The target was a bacterial RelE/ParE family toxin from a type II toxin-antitoxin system. Its binding site comprised a helical surface of mixed hydrophobic and charged side chains, together with an adjoining strand near the N terminus.

Target sequence: MRTHKLKILTSAQRELEEIALVHLGLVGPDSARNITDKSLESLERLKTFPLSGSIPRDRVIREAGYRYVISGKYIGVYRLIGNTVFVYHIVHGATDYPRLLKDLENTPE

Starting sequence of the 64-residue minibinder: MKSKKDQPAEAVLVLARKFFVLDDDGKILKLNPNGVQLYDEDGNPLTKEEIKAIAERIAKRLKQ

Co-folded model of the target and the binder:
Amino acid sequence: MRTHKLKILTSAQRELEEIALVHLGLVGPDSARNITDKSLESLERLKTFPLSGSIPRDRVIREAGYRYVISGKYIGVYRLIGNTVFVYHIVHGATDYPRLLKDLENTPE
Amino acid sequence: MKSKKDQPAEAVLVLARKFFVLDDDGKILKLNPNGVQLYDEDGNPLTKEEIKAIAERIAKRLKQ
């Protein structure tokens, strides 16, 4: 059984922090702790099963190799490159994350 | 009347400890070598400046 490296990017960490704060404000500290633990657990499983995530419907993002995992109402958007899983975003499932990924790739010179 | 001390600071600190080592005052000292590993948006190790910026963001939220 092969294990892969997991690299959480700072964009995803910032987004997870915001999710935790929303749950803290709306429900309480146990909800914030639970959603962050569940999200990180779903990402940790990618070290063993990196291709287990769902394939996006957006053609450009799908062809670029992105996938996502679901944790409650949230998704973790990632891509396997070599032996490393890179997590780019952790957002609500209704978020237009393909736009976020395309904006990053179109950074001006 | 509800306490102004509802634990928003504790919830933020619990999450921060998953990524960072904190001192007794809740200030971020460094990345947690046994925690969830963070990298910049290019996949490179974080610089001291990037860690400081994250620490300042978290400290600002603790004051709210």
């Amino acid at each position: 059984m092969r294990t892969h490296k997991l690299k959480i990017l700072t964009s995803a960490q910032r987004e997870l922090e915001e999710i935790a704060l929303v749950h803290l404000g709306l429900v309480g500290p146990d909800s914030a702790r639970n959603i962050t633990d569940k999200s990180l657990e779903s990402l940790e499983r990618l070290k063993t099963f990196p291709l287990s995530g769902s394939i996006p419907r957006d053609r450009v993002i799908r062809e670029a190799g992105y996938r996502y995992v679901i944790s409650g109402k949230y998704i973790g958007v990632y891509r396997l490159i070599g032996n490393t899983v890179f997590v780019y975003h952790i957002v609500h499932g209704a978020t237009d994350y393909p736009r976020l990924l395309k904006d990053l790739e179109n950074t001006p010179e | 009347m509800k306490s102004k001390k509802d634990q928003p600071a504790e919830a933020v600190l619990v999450l921060a400890r998953k990524f960072f080592v904190l001192d007794d005052d809740g200030k971020i000292l460094k990345l947690n070598p046994n925690g969830v590993q963070l990298y910049d948006e290019d996949g490179n190790p974080l610089t001291k400046e990037e860690i400081k910026a994250i620490a300042e963001r978290i400290a600002k939220r603790l004051k709210q």

All structures and mutational effects were computed, and none was measured experimentally. Each variant was built on and compared with the baseline, the best design at that point. Mutations always refer to the binder.

## Variant 1: p.Val36Thr

Assuming the binder acquired p.Val36Thr, the complex was predicted to be less stable. In a binder loop, Val36 had rested against target Ile8 and Leu40. Threonine kept only Ile8, which binder Phe19 now also reached. A hydroxyl probably suited this hydrophobic patch less well than the methyl it replaced.

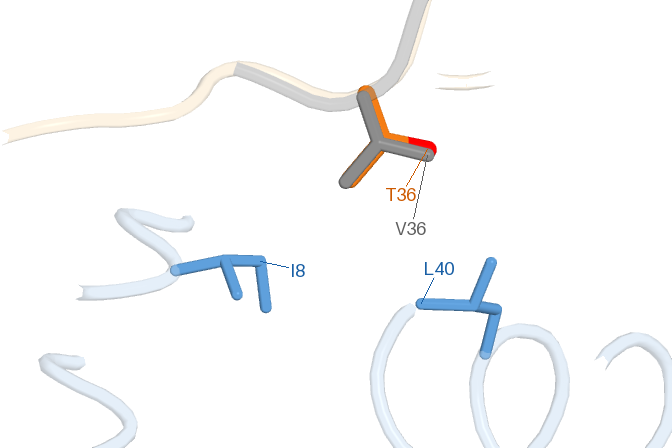
Close-up of p.Val36Thr, with the old side chain in gray, the new one in orange, and target Ile8 and Leu40 in blue. The close-ups each come from a single predicted structure, whose polar contacts are dashed; the text counts only contacts that most of the models share.

## Variant 2: p.Lys18Ile

The p.Lys18Ile mutation was expected to weaken the complex greatly. Lys18, in the binder's first helix, had formed a salt bridge with target Asp37 and lain against target Leu40. The variant could not be placed reliably, but isoleucine's inability to pair with a carboxylate offered a likely explanation.

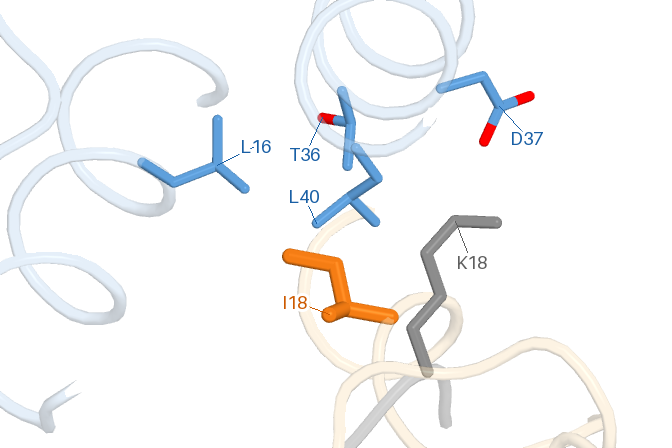
The p.Lys18Ile site with target Leu16, Thr36, Asp37 and Leu40.

## Variant 3: p.Arg57Gln

Against the baseline, the p.Arg57Gln variant was predicted to bind far more weakly. From the binder's second helix, Arg57 had hydrogen-bonded to target Gln13 and paired with Glu17, while touching the like-charged Arg14. No dependable binding geometry emerged, possibly because neutral glutamine could not sustain the salt bridge.

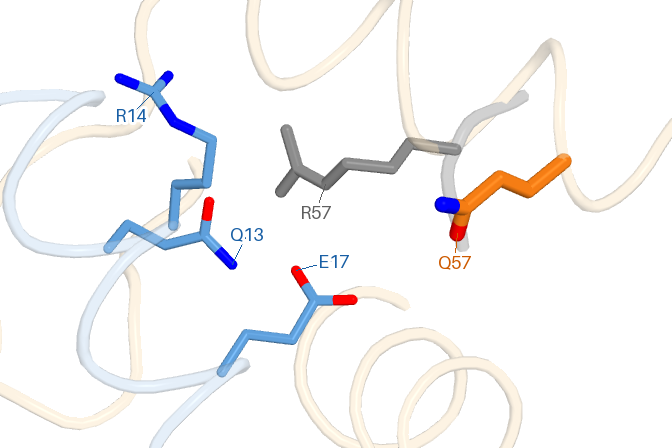
The p.Arg57Gln variant overlaid on the baseline pose, with target Gln13, Arg14 and Glu17.

## Variant 4: p.Leu15Ser and p.Tyr39Met

With p.Leu15Ser and p.Tyr39Met in place, modelled binding was weaker than for the baseline. Binder Leu15, in the first helix, had contacted target Leu16, Glu17 and Thr36. Binder loop residue Tyr39 had leaned on target Lys7 and made backbone hydrogen bonds with Ile8 and Thr10. The new arrangement was uncertain; lost nonpolar surface at either position could have contributed.

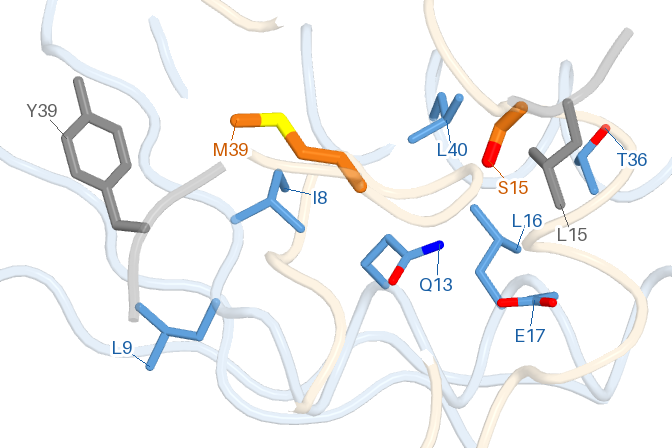
The p.Leu15Ser and p.Tyr39Met variant overlaid on the baseline pose, with target residues including Ile8, Leu16, Glu17 and Thr36.

## Variant 5: p.Tyr39Lys and p.Arg61Leu

Once the binder acquired p.Tyr39Lys and p.Arg61Leu, the computed complex was much less stable. Arg61, in the binder's second helix, had formed salt bridges with target Glu17 and Glu18 and touched Leu21. New contacts could not be assigned. Leucine removed the pairing charge, while lysine may have repelled target Lys7, but these effects were not separated.

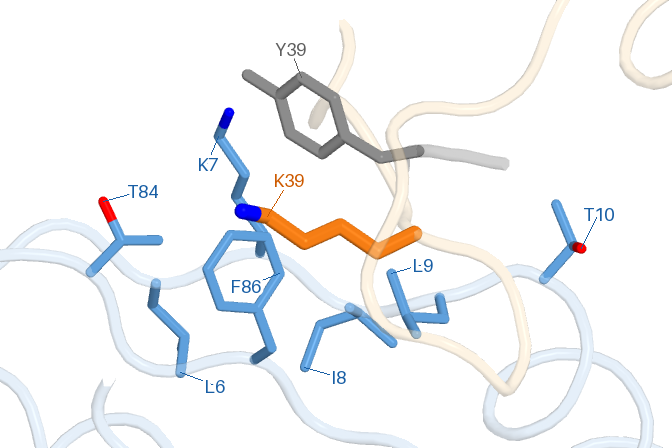
The p.Tyr39Lys mutation overlaid on the baseline pose, with target residues including Lys7, Ile8 and Thr10.

## Variant 6: p.Lys18His and p.Tyr39Leu

Together, p.Lys18His and p.Tyr39Leu were expected to weaken the complex severely. The binder's placement was unresolved. Histidine, shorter and mostly neutral, was probably a poor partner for target Asp37, although losing the aromatic ring beside target Lys7 may also have mattered.

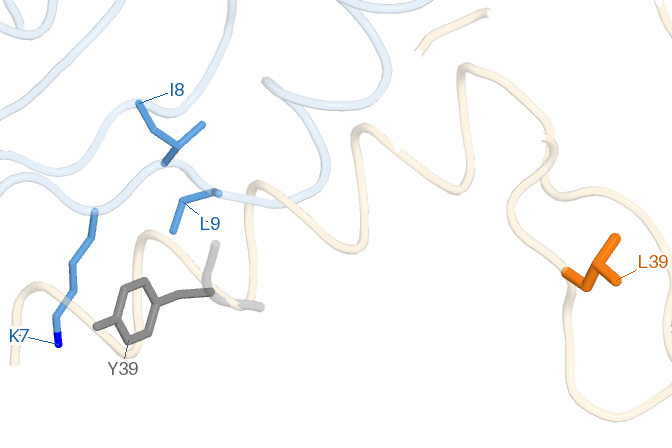
The p.Tyr39Leu mutation overlaid on the baseline pose, with target Lys7, Ile8 and Leu9.

## Variant 7: p.Pro8Lys

Relative to the baseline, the p.Pro8Lys variant was predicted to bind more tightly. Early in the binder's first helix, Pro8 had only grazed target Leu24, whereas lysine lay against both Leu21 and Leu24. Its long aliphatic stem plausibly covered these leucines better. Binder Arg57 also lost its close like-charge approach to target Arg14. The mutation was carried forward.

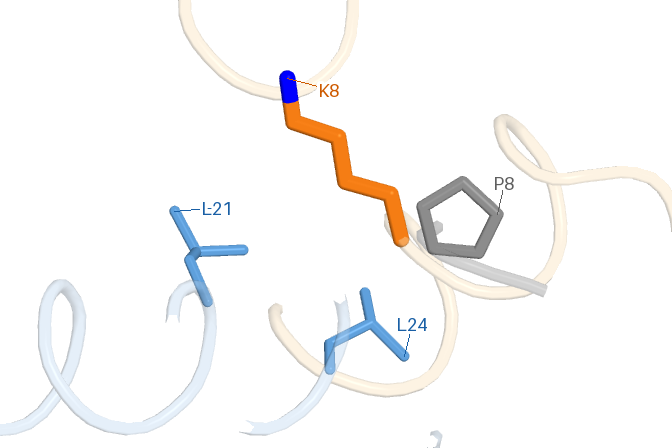
The p.Pro8Lys site with target Leu21 and Leu24.

## Variant 8: p.Leu38Tyr and p.Glu41Ser

With p.Leu38Tyr and p.Glu41Ser in place, predicted binding was far weaker than for the baseline. In the binder loop, Leu38 had nestled against target Ile8, Thr10 and Gln13, and Glu41 against target Ser11. Without a trustworthy model, possible crowding by tyrosine could not be distinguished from the loss of glutamate.

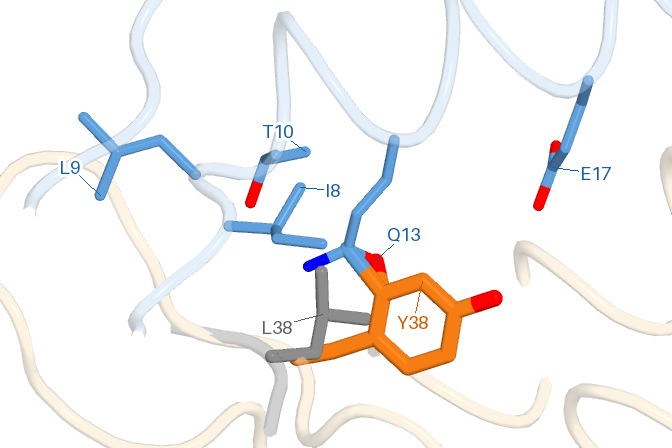
The p.Leu38Tyr site with target Ile8, Leu9, Thr10, Gln13 and Glu17.

## Variant 9: p.Val12Leu and p.Asp40Ala

Assuming the binder acquired p.Val12Leu and p.Asp40Ala, the complex was predicted to be more stable. Position 12, in the first helix, still met target Leu21, and loop position 40 still only skimmed target Leu9 and Thr10. Binder Ile58 gained contact with target Glu17, while binder Leu38 left target Ile8 and binder Gly43 lost a backbone hydrogen bond to target Lys7. These shifts did not clearly explain the gain. Both mutations were retained.

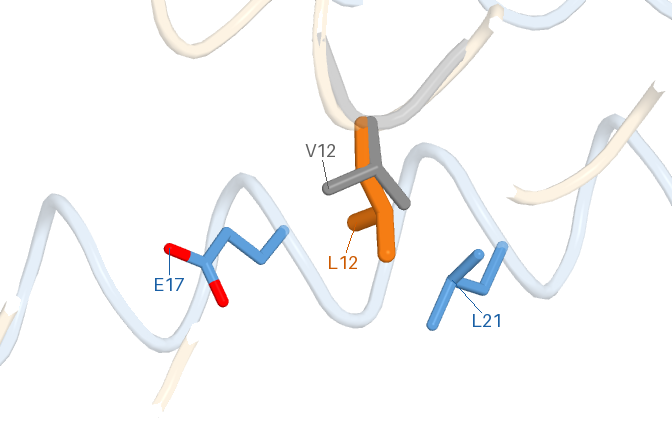
The p.Val12Leu site with target Glu17 and Leu21.

## Variant 10: p.Ile58Phe

The p.Ile58Phe mutation was expected to strengthen the complex. In the binder's second helix, phenylalanine made less contact with target Glu17 than isoleucine had, suggesting an indirect benefit. Binder Leu38 regained target Ile8, and binder Glu41 formed hydrogen bonds with target Thr10 and Ser11, although binder Arg57 lost its bond to target Gln13. This variant became the baseline.

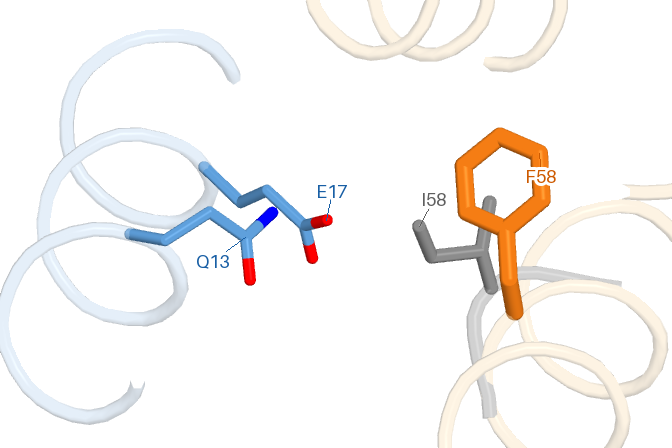
The p.Ile58Phe site with target Gln13 and Glu17.

## Variant 11: p.Ala11Val and p.Leu12Phe

The variant carrying p.Ala11Val and p.Leu12Phe was predicted to bind about as well as the baseline. In the binder's first helix, Ala11 had brushed target Leu24, whereas valine reached Pro29 and Ala32. Phenylalanine added target Ala20 to leucine's contacts with Glu17 and Leu21. Perhaps offsetting this, binder Val36 left target Leu40 and binder Glu41 lost its hydrogen bonds to target Thr10 and Ser11. The baseline was kept.

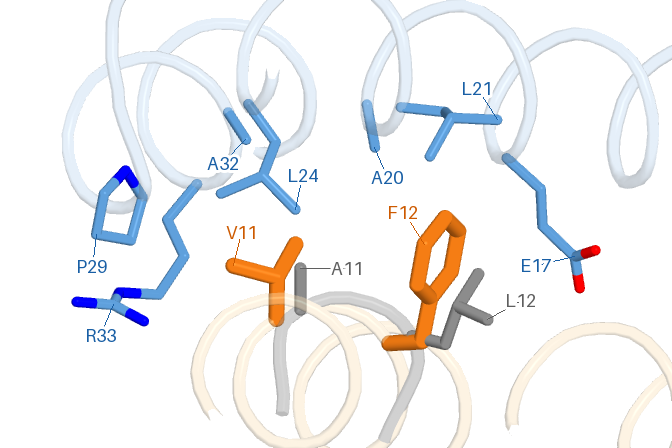
The p.Ala11Val and p.Leu12Phe sites with target residues including Ala20, Leu21, Pro29 and Ala32.

## Variant 12: p.Leu38Thr

With p.Leu38Thr in place, computed binding was weaker than for the baseline. Leucine's packing against target Ile8, Thr10 and Gln13 gave way to a hydrogen bond with the Ile8 backbone. Binder Phe20 gained contact with target Gln13, but binder Glu41 lost a salt bridge with target Arg14. The new polar bond apparently did not repay these losses.

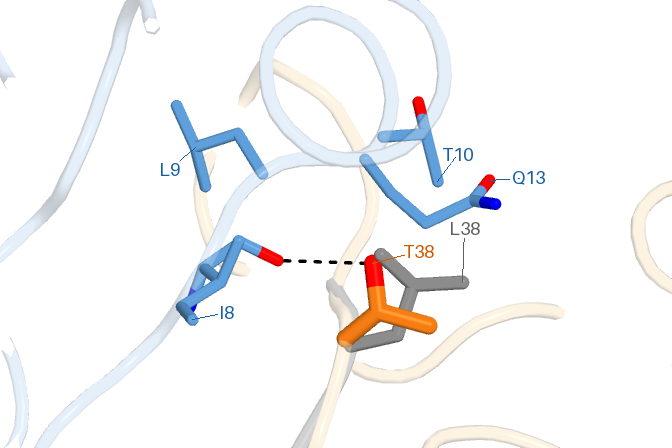
The p.Leu38Thr site with target Ile8, Leu9, Thr10 and Gln13.

## Variant 13: p.Ala40Leu

When the binder acquired p.Ala40Leu, the modelled complex became much less stable. Like alanine, leucine scarcely reached target Leu9 and Thr10. However, binder Glu41 lost its hydrogen bonds to target Thr10 and Ser11, and binder Leu46 parted from target Thr10, suggesting that the added bulk disturbed the loop.

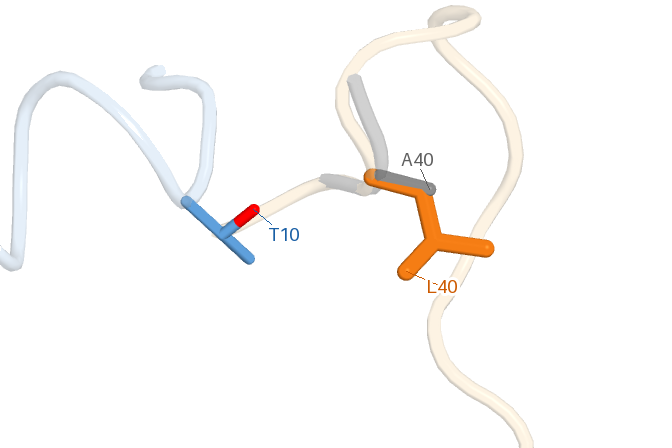
The p.Ala40Leu site with target Thr10.

## Variant 14: p.Leu38His

The p.Leu38His mutation was expected to weaken the complex markedly. Histidine kept leucine's contacts with target Ile8, Thr10 and Gln13, but its polar ring may have been costly to bury. Among other shifts, binder Glu41 exchanged its hydrogen bond to target Thr10 for simple packing and lost its salt bridge with target Arg14.

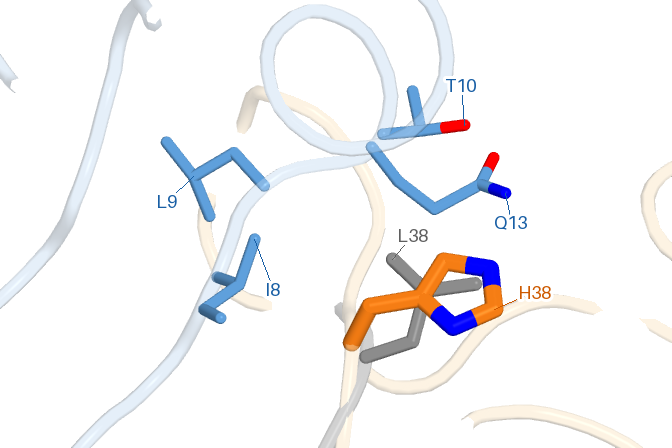
The p.Leu38His site with target Ile8, Leu9, Thr10 and Gln13.

## Variant 15: p.Phe19Tyr and p.Ala40Leu

Compared with the baseline, the variant carrying p.Phe19Tyr and p.Ala40Leu was predicted to bind far more weakly. Phe19, in the binder's first helix, had rested on target Ile8 and Gln13; the new contacts were uncertain. Because p.Ala40Leu alone had been very damaging, the effect of tyrosine's hydroxyl could not be judged.

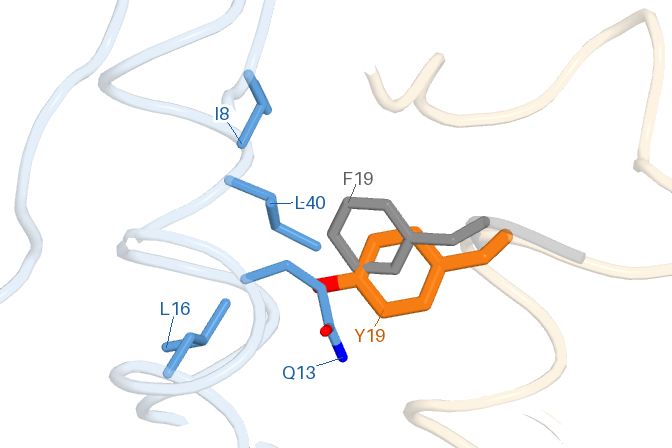
The p.Phe19Tyr site with target Ile8, Gln13, Leu16 and Leu40.

## Variant 16: p.Phe20Asn

With p.Phe20Asn in place, modelled binding was much weaker than for the baseline. Phe20, on a binder strand, had only brushed target Gln13, and asparagine made no persistent target contact. Binder Lys8, Val36 and Leu38 lost contact with target Leu21, Leu40 and Thr10, respectively, while gains included a salt bridge between binder Glu10 and target Arg33. Such dispersed changes suggested that the ring supported the binder's own fold.

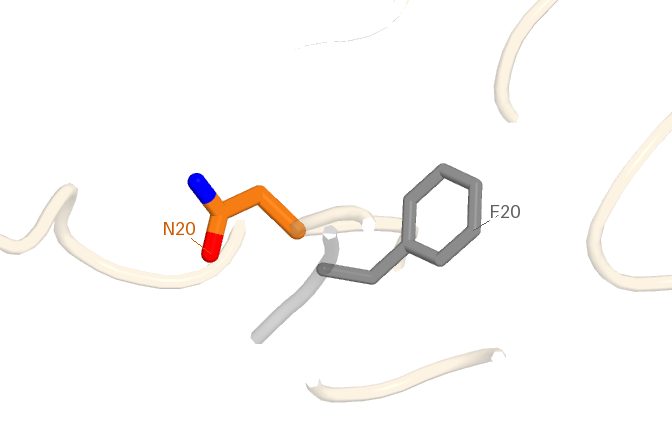
The p.Phe20Asn site with the old binder overlaid on the new pose and no target residue near enough to draw.

## Variant 17: p.Ala11Val and p.Val36Tyr

Assuming the binder acquired p.Ala11Val and p.Val36Tyr, the complex was predicted to be more stable. Where alanine had grazed target Leu24, valine engaged Leu24, Pro29 and Ala32. Tyrosine preserved the loop's contacts with target Ile8 and Leu40. Greater hydrophobic coverage may have outweighed the loss of binder Leu38's contact with target Ile8 and of binder Glu41's hydrogen bonds to target Thr10 and the Ser11 backbone. Neither mutation was tested alone, and both were carried forward.

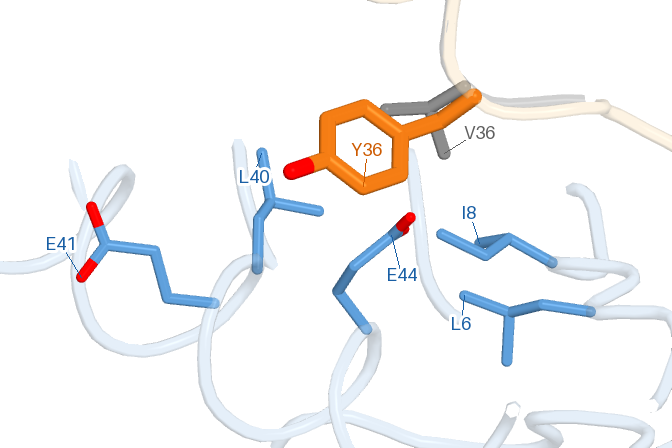
The p.Val36Tyr site with target Leu6, Ile8, Leu40, Glu41 and Glu44.

## Variant 18: p.Leu38Asp and p.Tyr39Trp

Together, p.Leu38Asp and p.Tyr39Trp were expected to weaken the complex greatly. Aspartate gave up leucine's contacts with target Thr10 and Gln13. Tryptophan still touched target Lys7, but the backbone hydrogen bonds with Ile8 and Thr10 disappeared. Binder Glu41 also lost its salt bridge with target Arg14, and binder Leu46 left target Thr10. Either mutation could have loosened the loop from the target strand.

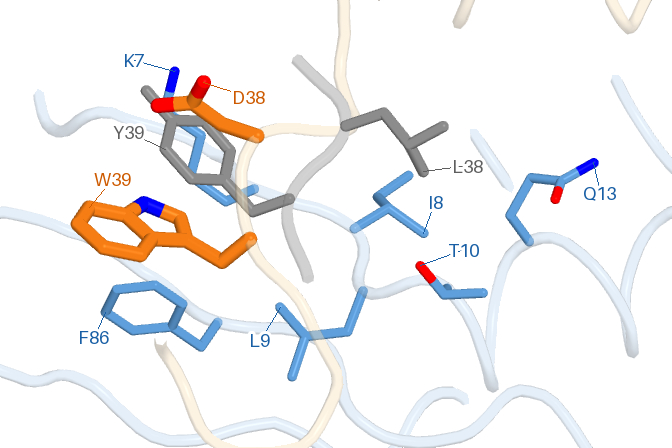
The p.Leu38Asp and p.Tyr39Trp sites with target residues including Lys7, Ile8, Thr10 and Gln13.

## Final design and target preferences

The best design was variant 17, which carried p.Pro8Lys, p.Ala11Val, p.Val12Leu, p.Val36Tyr, p.Asp40Ala and p.Ile58Phe. It was predicted to bind far better than the starting design, and its interface was modelled with confidence.

Final sequence: MKSKKDQKAEVLLVLARKFFVLDDDGKILKLNPNGYQLYAEDGNPLTKEEIKAIAERFAKRLKQ

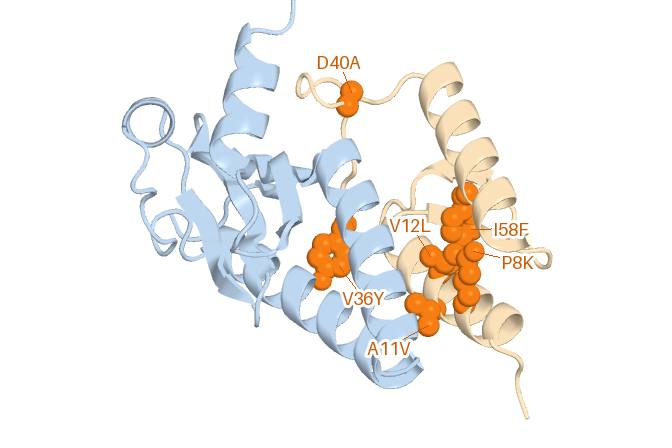
The final complex, with the target in pale blue, the binder in pale orange, and side chains differing from the start as orange spheres.

On the binder's first helix, the predictions favored nonpolar surface against the target helices, supplied by the stem of Lys8 and by Val11, Leu12, Leu15 and Phe19. They also favored long, positive side chains opposite target acids: binder Lys18 facing Asp37, binder Arg57 facing Glu17 and, less certainly, binder Arg61 facing Glu17 and Glu18.

Along the target strand, they favored backbone pairing through binder Gln37 and Tyr39, with a hydrophobic or aromatic residue at binder position 36, leucine at 38 and a small residue at 40. Phenylalanine was preferred at binder positions 20 and 58 despite little direct contact. The changes to avoid were neutralizing the paired positive charges, placing small polar residues at 20 or 36, introducing polarity at 38, and adding bulk at 40.